Client: The target is an Hsp20/alpha crystallin family protein from Paenactinomyces guangxiensis: MKMYKKHETDDDIIFYFKIPGLSKDKNIKVFTCNQTLTVKGNFSVENSYRHFQHTISIPSNTDVDGIKSIYKNDILEIRLPKEEEPANLTKNINIEFDD

The starting nanobody, numbered sequentially, is: EVKLVESGGGLVQPGGSLRLSCAASGSNEILVVMGWYRQTPGKQRDLVADINLFGRTNYGDSVKGRFTISRDNTKNTVYLQMNSLKPEDTAVYYCYGESIFSPPYWGQGTQVTVSS

Predicted complex (target, then binder):
Amino acid sequence: MKMYKKHETDDDIIFYFKIPGLSKDKNIKVFTCNQTLTVKGNFSVENSYRHFQHTISIPSNTDVDGIKSIYKNDILEIRLPKEEEPANLTKNINIEFDD
Amino acid sequence: EVKLVESGGGLVQPGGSLRLSCAASGSNEILVVMGWYRQTPGKQRDLVADINLFGRTNYGDSVKGRFTISRDNTKNTVYLQMNSLKPEDTAVYYCYGESIFSPPYWGQGTQVTVSS
Repeated sequence: MKMYKKHETDDDIIFYFKIPGLSKDKNIKVFTCNQTLTVKGNFSVENSYRHFQHTISIPSNTDVDGIKSIYKNDILEIRLPKEEEPANLTKNINIEFDD
Repeated sequence: EVKLVESGGGLVQPGGSLRLSCAASGSNEILVVMGWYRQTPGKQRDLVADINLFGRTNYGDSVKGRFTISRDNTKNTVYLQMNSLKPEDTAVYYCYGESIFSPPYWGQGTQVTVSS
């Protein structure tokens, strides 16, 4: 079973993750490094404490300065704009919460 | 499984308008993308428009500025407002939906005919 969905448009590559119960207390990190995107953190579900990490190869033509993320309805969206420059540096991506 | 049901197709004169609706039912699965493709006989389905859970839209080049897609997440329903219709818009319009865990879902299609 896939843990994420990739959707590609002319201008963007978009990843969707189902992450139940994500809160604004910053127990989630999203960053890029060396052409990888990492989503990691922890959350409580039922009476379990869970740690998760997803590390995905991303295209070298990703505009890493333009990456945005937003969370709504247990879904984290990460949008990767396309560009010709390779992603060479670690970038921290802030999560926008849309309640 | 999710079932997609289209409505609102029909016959209209050039320059006219139609509004298509597509309701998702049968499961509480979250559809991260919903949208519309269209197909004329003997050709592949072409993207008309899609919209994601967050309201971001994407349009085919031939419909930009004439069609507007919108979505009501509480009803799991997507709408396509089609204005300034042209004969080349004549096609079967298919609703589709994508979730994280399953292949895309497709509706059965609704006919839109634009003719004088």

Consultant: Every structure and outcome here is predicted, and none is measured.

Client: The first trial is N52S/E98L/S99N/I100N. In the binder's CDR2, Asn52 hydrogen-bonds to target Tyr16 and Glu77. In CDR3, Glu98 and Ser99 touch target Lys5, the serine only lightly, and Ile100 lies against target Tyr4, Lys5 and Tyr16 through Lys18. Verdict?

Consultant: Predicted detrimental, with no reliable pose. Losing the greasy Ile100 or Asn52's hydrogen bonds could matter, but no single swap can be blamed.

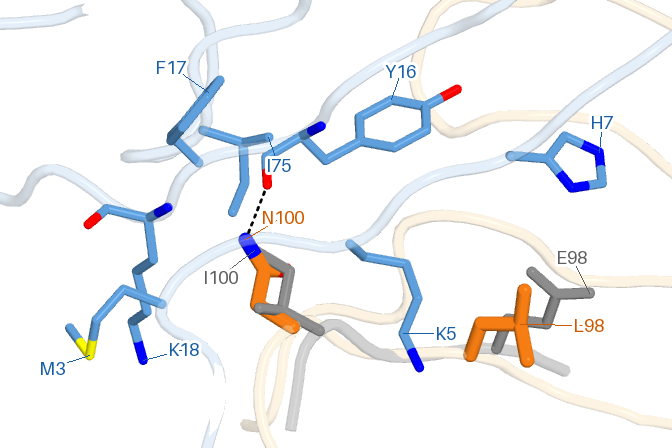
I100N and E98L near target Lys5, Tyr16 and Lys18, with old side chains gray, new ones orange and target residues blue. Throughout, dashed lines are the polar contacts of just the one model drawn; the description keeps to bonds found in a majority of the models.

Client: Binder Thr57, in CDR2, has no steady contact. Does T57H help or hurt?

Consultant: Neither, in the prediction. Histidine finds no lasting partner either.

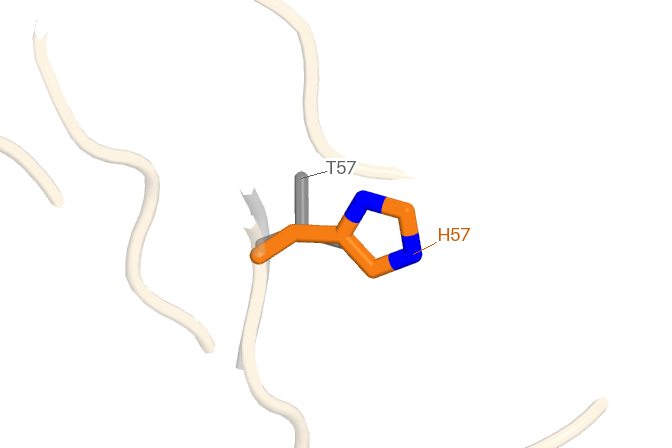
T57H, with no target residue close enough to draw.

Client: Binder Arg56 forms a salt bridge with target Glu77 and rests against the like-charged target Arg79. Will the target be bound less tightly after R56H?

Consultant: No, predicted binding is about equal. Histidine still rests on Arg79; losing the bridge may be offset by easing the repulsion.

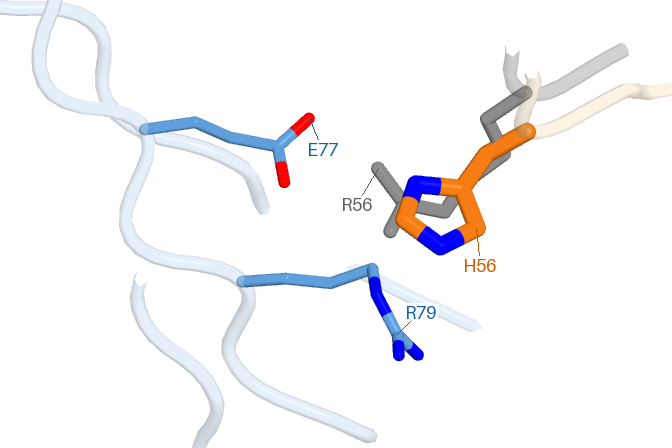
R56H beside target Glu77 and Arg79.

Client: Binder Ser99 only grazes target Lys5. Does S99H cost us anything in binding?

Consultant: No cost; modelled binding holds. Histidine also just grazes Lys5, while contacts elsewhere come and go. We keep the starting design.

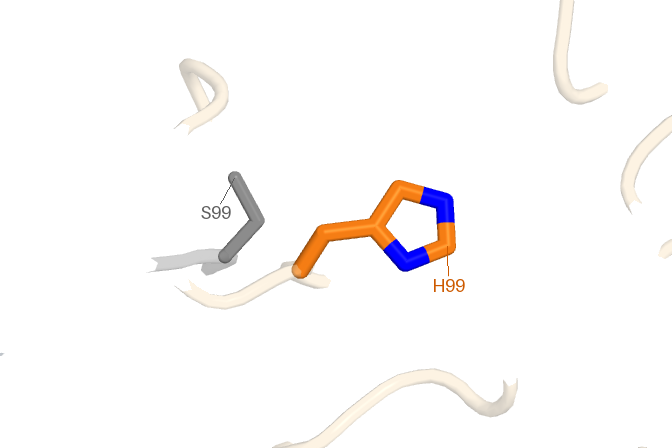
S99H, with no target residue within drawing range.

Client: Next is V33I/T57H/E98D/I100L. Binder Val33, in CDR1, touches target His7 and Tyr16; Thr57 is free, Glu98 meets target Lys5, and Ile100 spans the patch around target Tyr16. Verdict?

Consultant: Predicted beneficial, and this becomes the best design so far. Ile33 keeps the same partners, His57 brushes target Thr9 and Asp10, and Asp98 has no steady contact. Leu100 sits on Lys5 and Tyr16 and gains a backbone hydrogen bond to Lys5. That bond may help, but the credit belongs to the set.

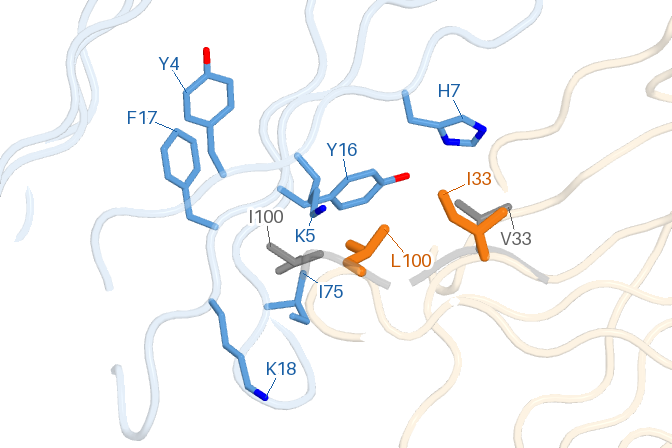
I100L and V33I near target Lys5, His7 and Tyr16.

Client: Binder Asn52 hydrogen-bonds to target Tyr16 and Glu77. Does N52W help or hurt?

Consultant: It hurts, by prediction. Tryptophan lies against target His7 and Tyr16 without those bonds, while binder Val32 loses Tyr16 and Ile33 loses His7. The large ring probably crowds its neighbours.

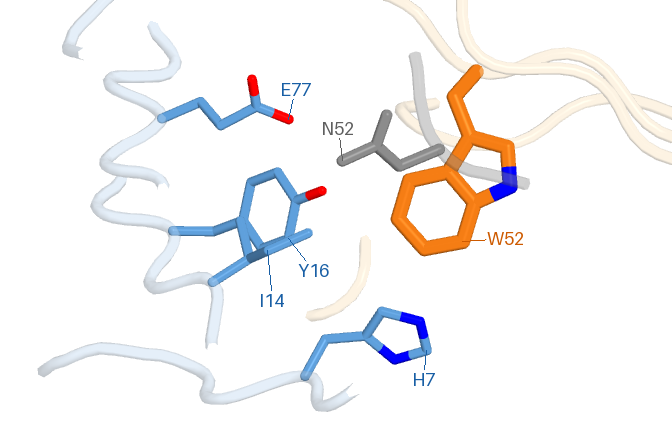
N52W among target His7, Ile14, Tyr16 and Glu77.

Client: Binder Ile33 contacts target His7 and Tyr16. Will binding be less tight after I33F?

Consultant: Yes, less tight in the model. Phenylalanine reaches the same residues, but binder Asn58 comes off target Thr9. Perhaps this spot fits valine or isoleucine better than a ring.

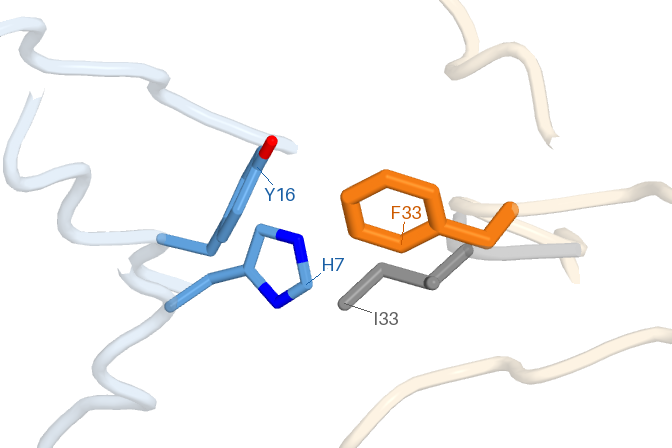
I33F against target His7 and Tyr16.

Client: Binder Glu29, in CDR1, has no regular partner. Does E29F cost us anything?

Consultant: No predicted cost. Phenylalanine stays clear of the target too, so we keep glutamate.

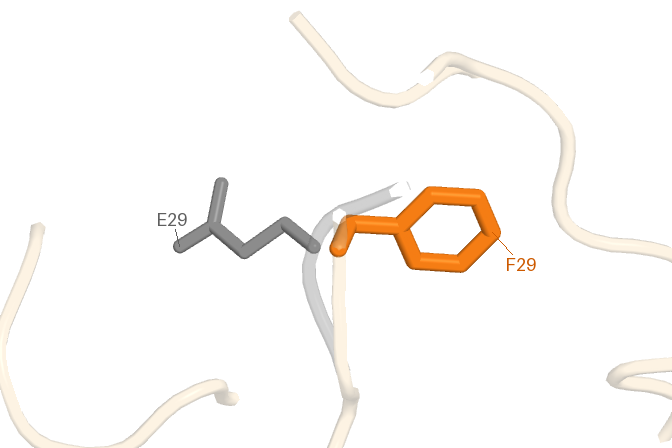
E29F, with no target residue near enough to show.

Client: Binder Leu100 touches target Lys5 and Tyr16, with a backbone hydrogen bond to Lys5. Verdict on L100F?

Consultant: Detrimental, as computed. Phenylalanine reaches further, adding target Tyr4, Phe17, Lys18 and Ile75, but the hydrogen bond disappears. Broader contact apparently cannot make up for that.

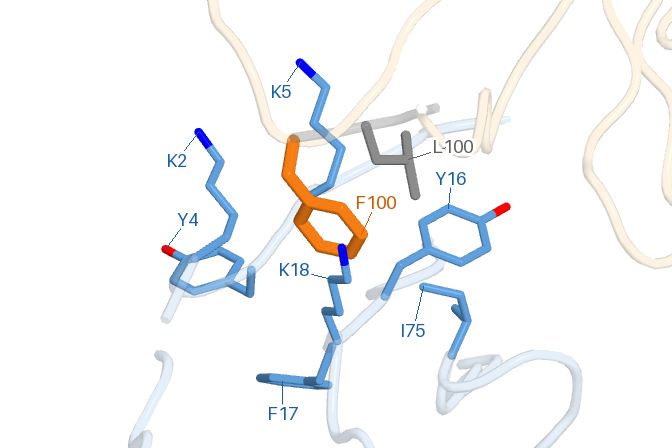
L100F near target Tyr4, Lys5, Tyr16, Phe17, Lys18 and Ile75.

Client: Binder Tyr59, in CDR2, has a backbone hydrogen bond to target Asp10. Does Y59W help or hurt?

Consultant: It is predicted to hurt. Tryptophan makes no steady contact, and binder Asn58 leaves target Thr9. The bigger ring may shift this stretch of backbone away from the target's loop.

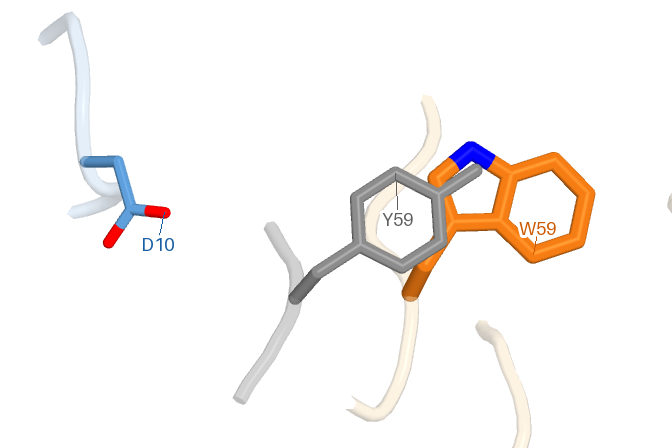
Y59W beside target Asp10.

Client: Binder Asn58 hydrogen-bonds to the backbone of target Glu8 and touches Thr9. Will binding be less tight after N58D?

Consultant: Yes, it is expected to weaken, and no dependable pose emerges. Aspartate lacks asparagine's hydrogen-bond donor and brings negative charge toward target Glu8 and Asp10, so repulsion is plausible.

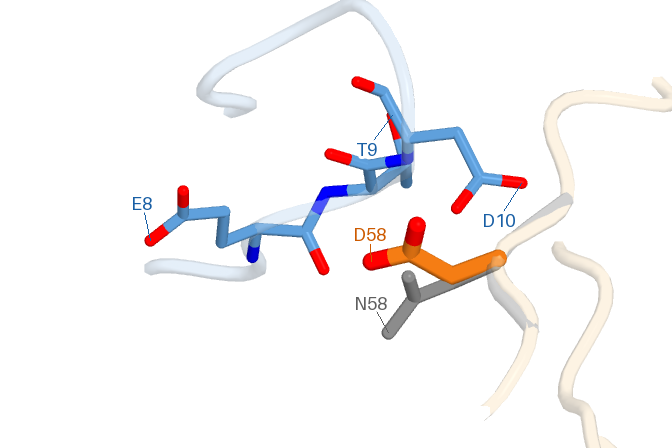
N58D laid onto the earlier design's pose, near target Glu8, Thr9 and Asp10.

Client: Binder Val32, in CDR1, rests on target Tyr16 and Ile75. Does V32L cost us anything?

Consultant: Yes, predicted binding drops. Leucine keeps both partners and other binder residues even gain contacts, so the contacts don't explain this one.

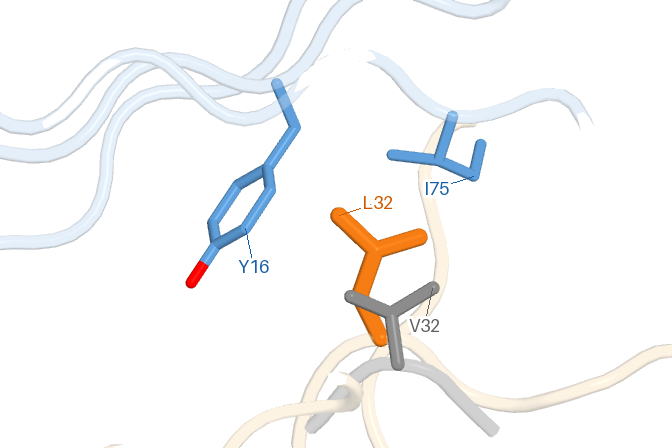
V32L against target Tyr16 and Ile75.

Client: Now D50F/N58F/Y59I/F101L. In the binder's CDR2, Asp50, Asn58 and Tyr59 hydrogen-bond to target His7, Glu8 and Asp10 respectively. In CDR3, Phe101 touches target Lys5 and Lys18. Verdict?

Consultant: Predicted strongly detrimental, with no trustworthy pose. Greasy replacements probably disrupt the polar contacts along CDR2, though the effects of these swaps cannot be separated.

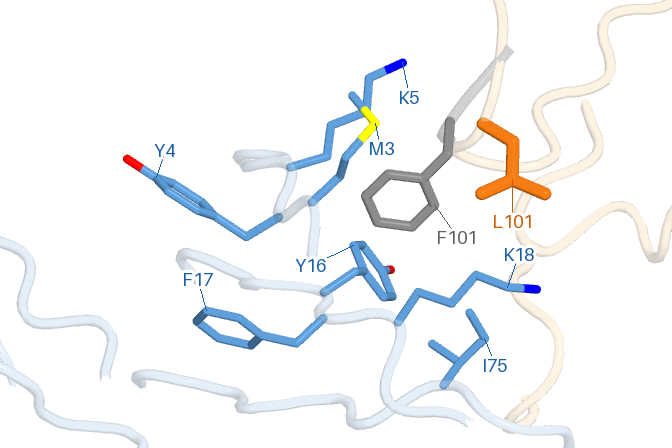
F101L near target Tyr4, Lys5, Tyr16 and Lys18.

Client: In the best design so far, binder Arg56 lies against target Ile14 and Arg79. Does R56T help or hurt?

Consultant: It hurts in the model. Threonine hydrogen-bonds to target Glu77 but gives up both of those contacts. Histidine kept Arg79 and was neutral earlier, so reach may matter more than charge here.

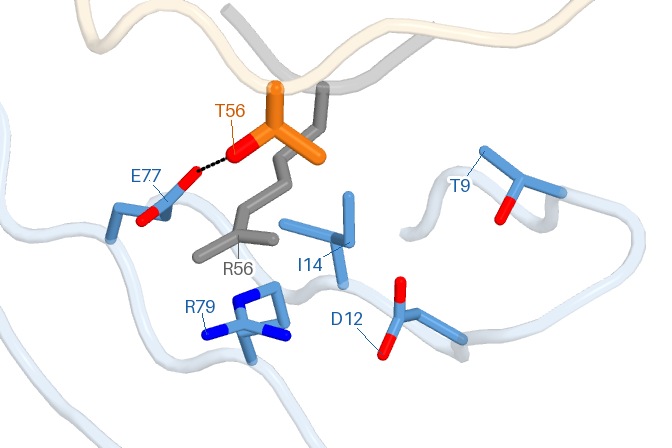
R56T near target Asp12, Ile14, Glu77 and Arg79.

Client: Back to binder Asn58, which bonds to the backbone of target Glu8 and touches Thr9. Will binding be less tight after N58G?

Consultant: No, it is predicted to be tighter, making this the best design so far. Glycine only skims target Thr9 and Asp10, while binder Phe101 gains target Phe17 and Ile75. Removing the side chain without adding charge may let CDR2 settle against the acidic loop.

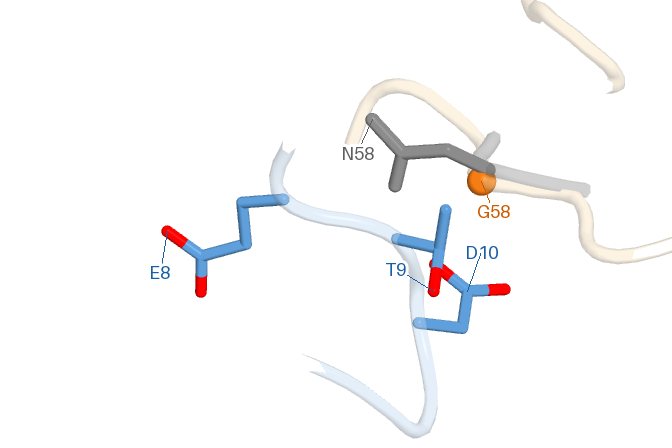
N58G beside target Glu8, Thr9 and Asp10.

Client: Binder His57 now shares a backbone-to-backbone hydrogen bond with target Asp10. Does H57D cost us anything?

Consultant: Yes, a great deal of predicted binding is lost. Aspartate has no steady contact, the hydrogen bonds from binder Asp50 and Tyr59 vanish, and binder Asp61 ends up near Asp10. Threonine and histidine were both tolerated, so the likely problem is negative charge facing an acidic loop.

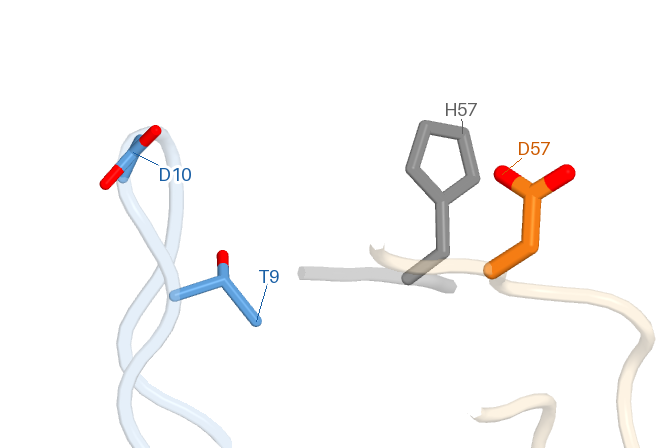
H57D near target Thr9 and Asp10.

Client: Binder Phe54, in CDR2, lies against target Ile70, Lys72 and Glu77. Verdict on F54K?

Consultant: Predicted beneficial, so it becomes the best design so far. Lysine trades that packing for a salt bridge with Glu77, and binder Asp98 gains one with target Lys5. An opposite charge probably suits Glu77 better than a greasy ring does.

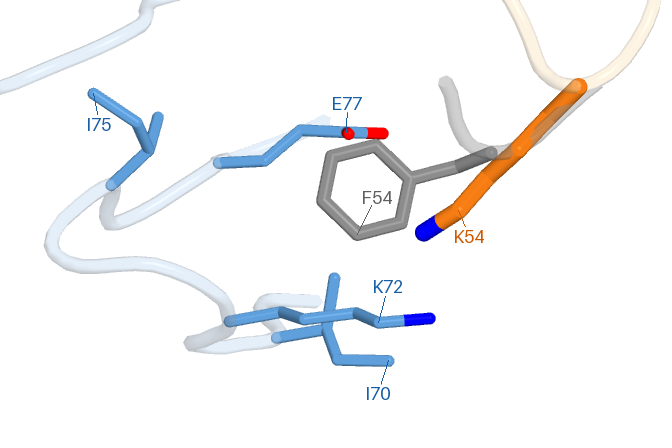
F54K among target Ile70, Lys72, Ile75 and Glu77.

Client: Binder Glu29 still has no steady contact. Does E29R help or hurt?

Consultant: Neither, as computed. Arginine finds no partner, just like phenylalanine, so this position seems to lie outside the interface. Glutamate stays.

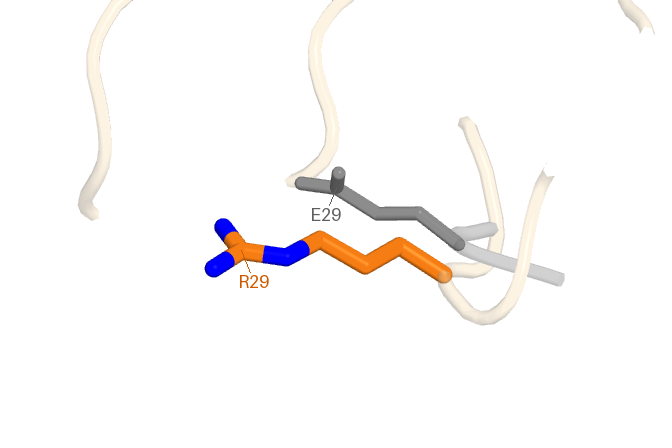
E29R, with no target residue close enough to appear.

Client: Which design is best overall?

Consultant: The one carrying V33I/F54K/T57H/N58G/E98D/I100L. It is predicted to bind far better than the start, with a confidently modelled interface: EVKLVESGGGLVQPGGSLRLSCAASGSNEILVIMGWYRQTPGKQRDLVADINLKGRHGYGDSVKGRFTISRDNTKNTVYLQMNSLKPEDTAVYYCYGDSLFSPPYWGQGTQVTVSS

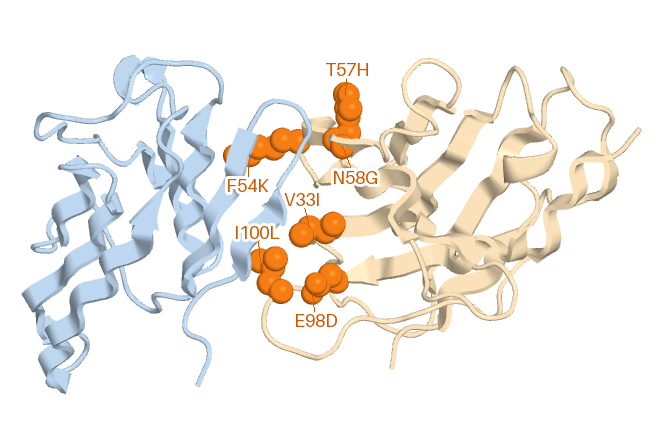
The final complex, with the target pale blue, the binder pale orange and side chains that differ from the start as orange spheres.

Client: What does this target want from a binder?

Consultant: The predictions favor moderate-sized hydrophobic side chains around target Tyr16 and His7, namely binder Val32, Ile33 and Leu100, with Phe101 covering target Tyr4, Tyr16 through Lys18, and Ile75. Binder Asp50 and Asn52 supply hydrogen bonds to His7 and Tyr16.

At the target's Asp10 loop, they favor backbone hydrogen bonds from binder His57 and Tyr59, with glycine between them. Around the edges, opposite charges pair up: binder Lys54 with target Glu77, Asp98 with Lys5, framework Lys64 with Asp10, and Arg56 with Asp12, its long side chain also covering target Ile14 and Arg79.

They disfavor negative charge at binder positions 57 and 58, a short side chain at 56, leucine at 32, and large rings replacing the residues at 33, 52, 59 or 100, even when those rings touch more of the target.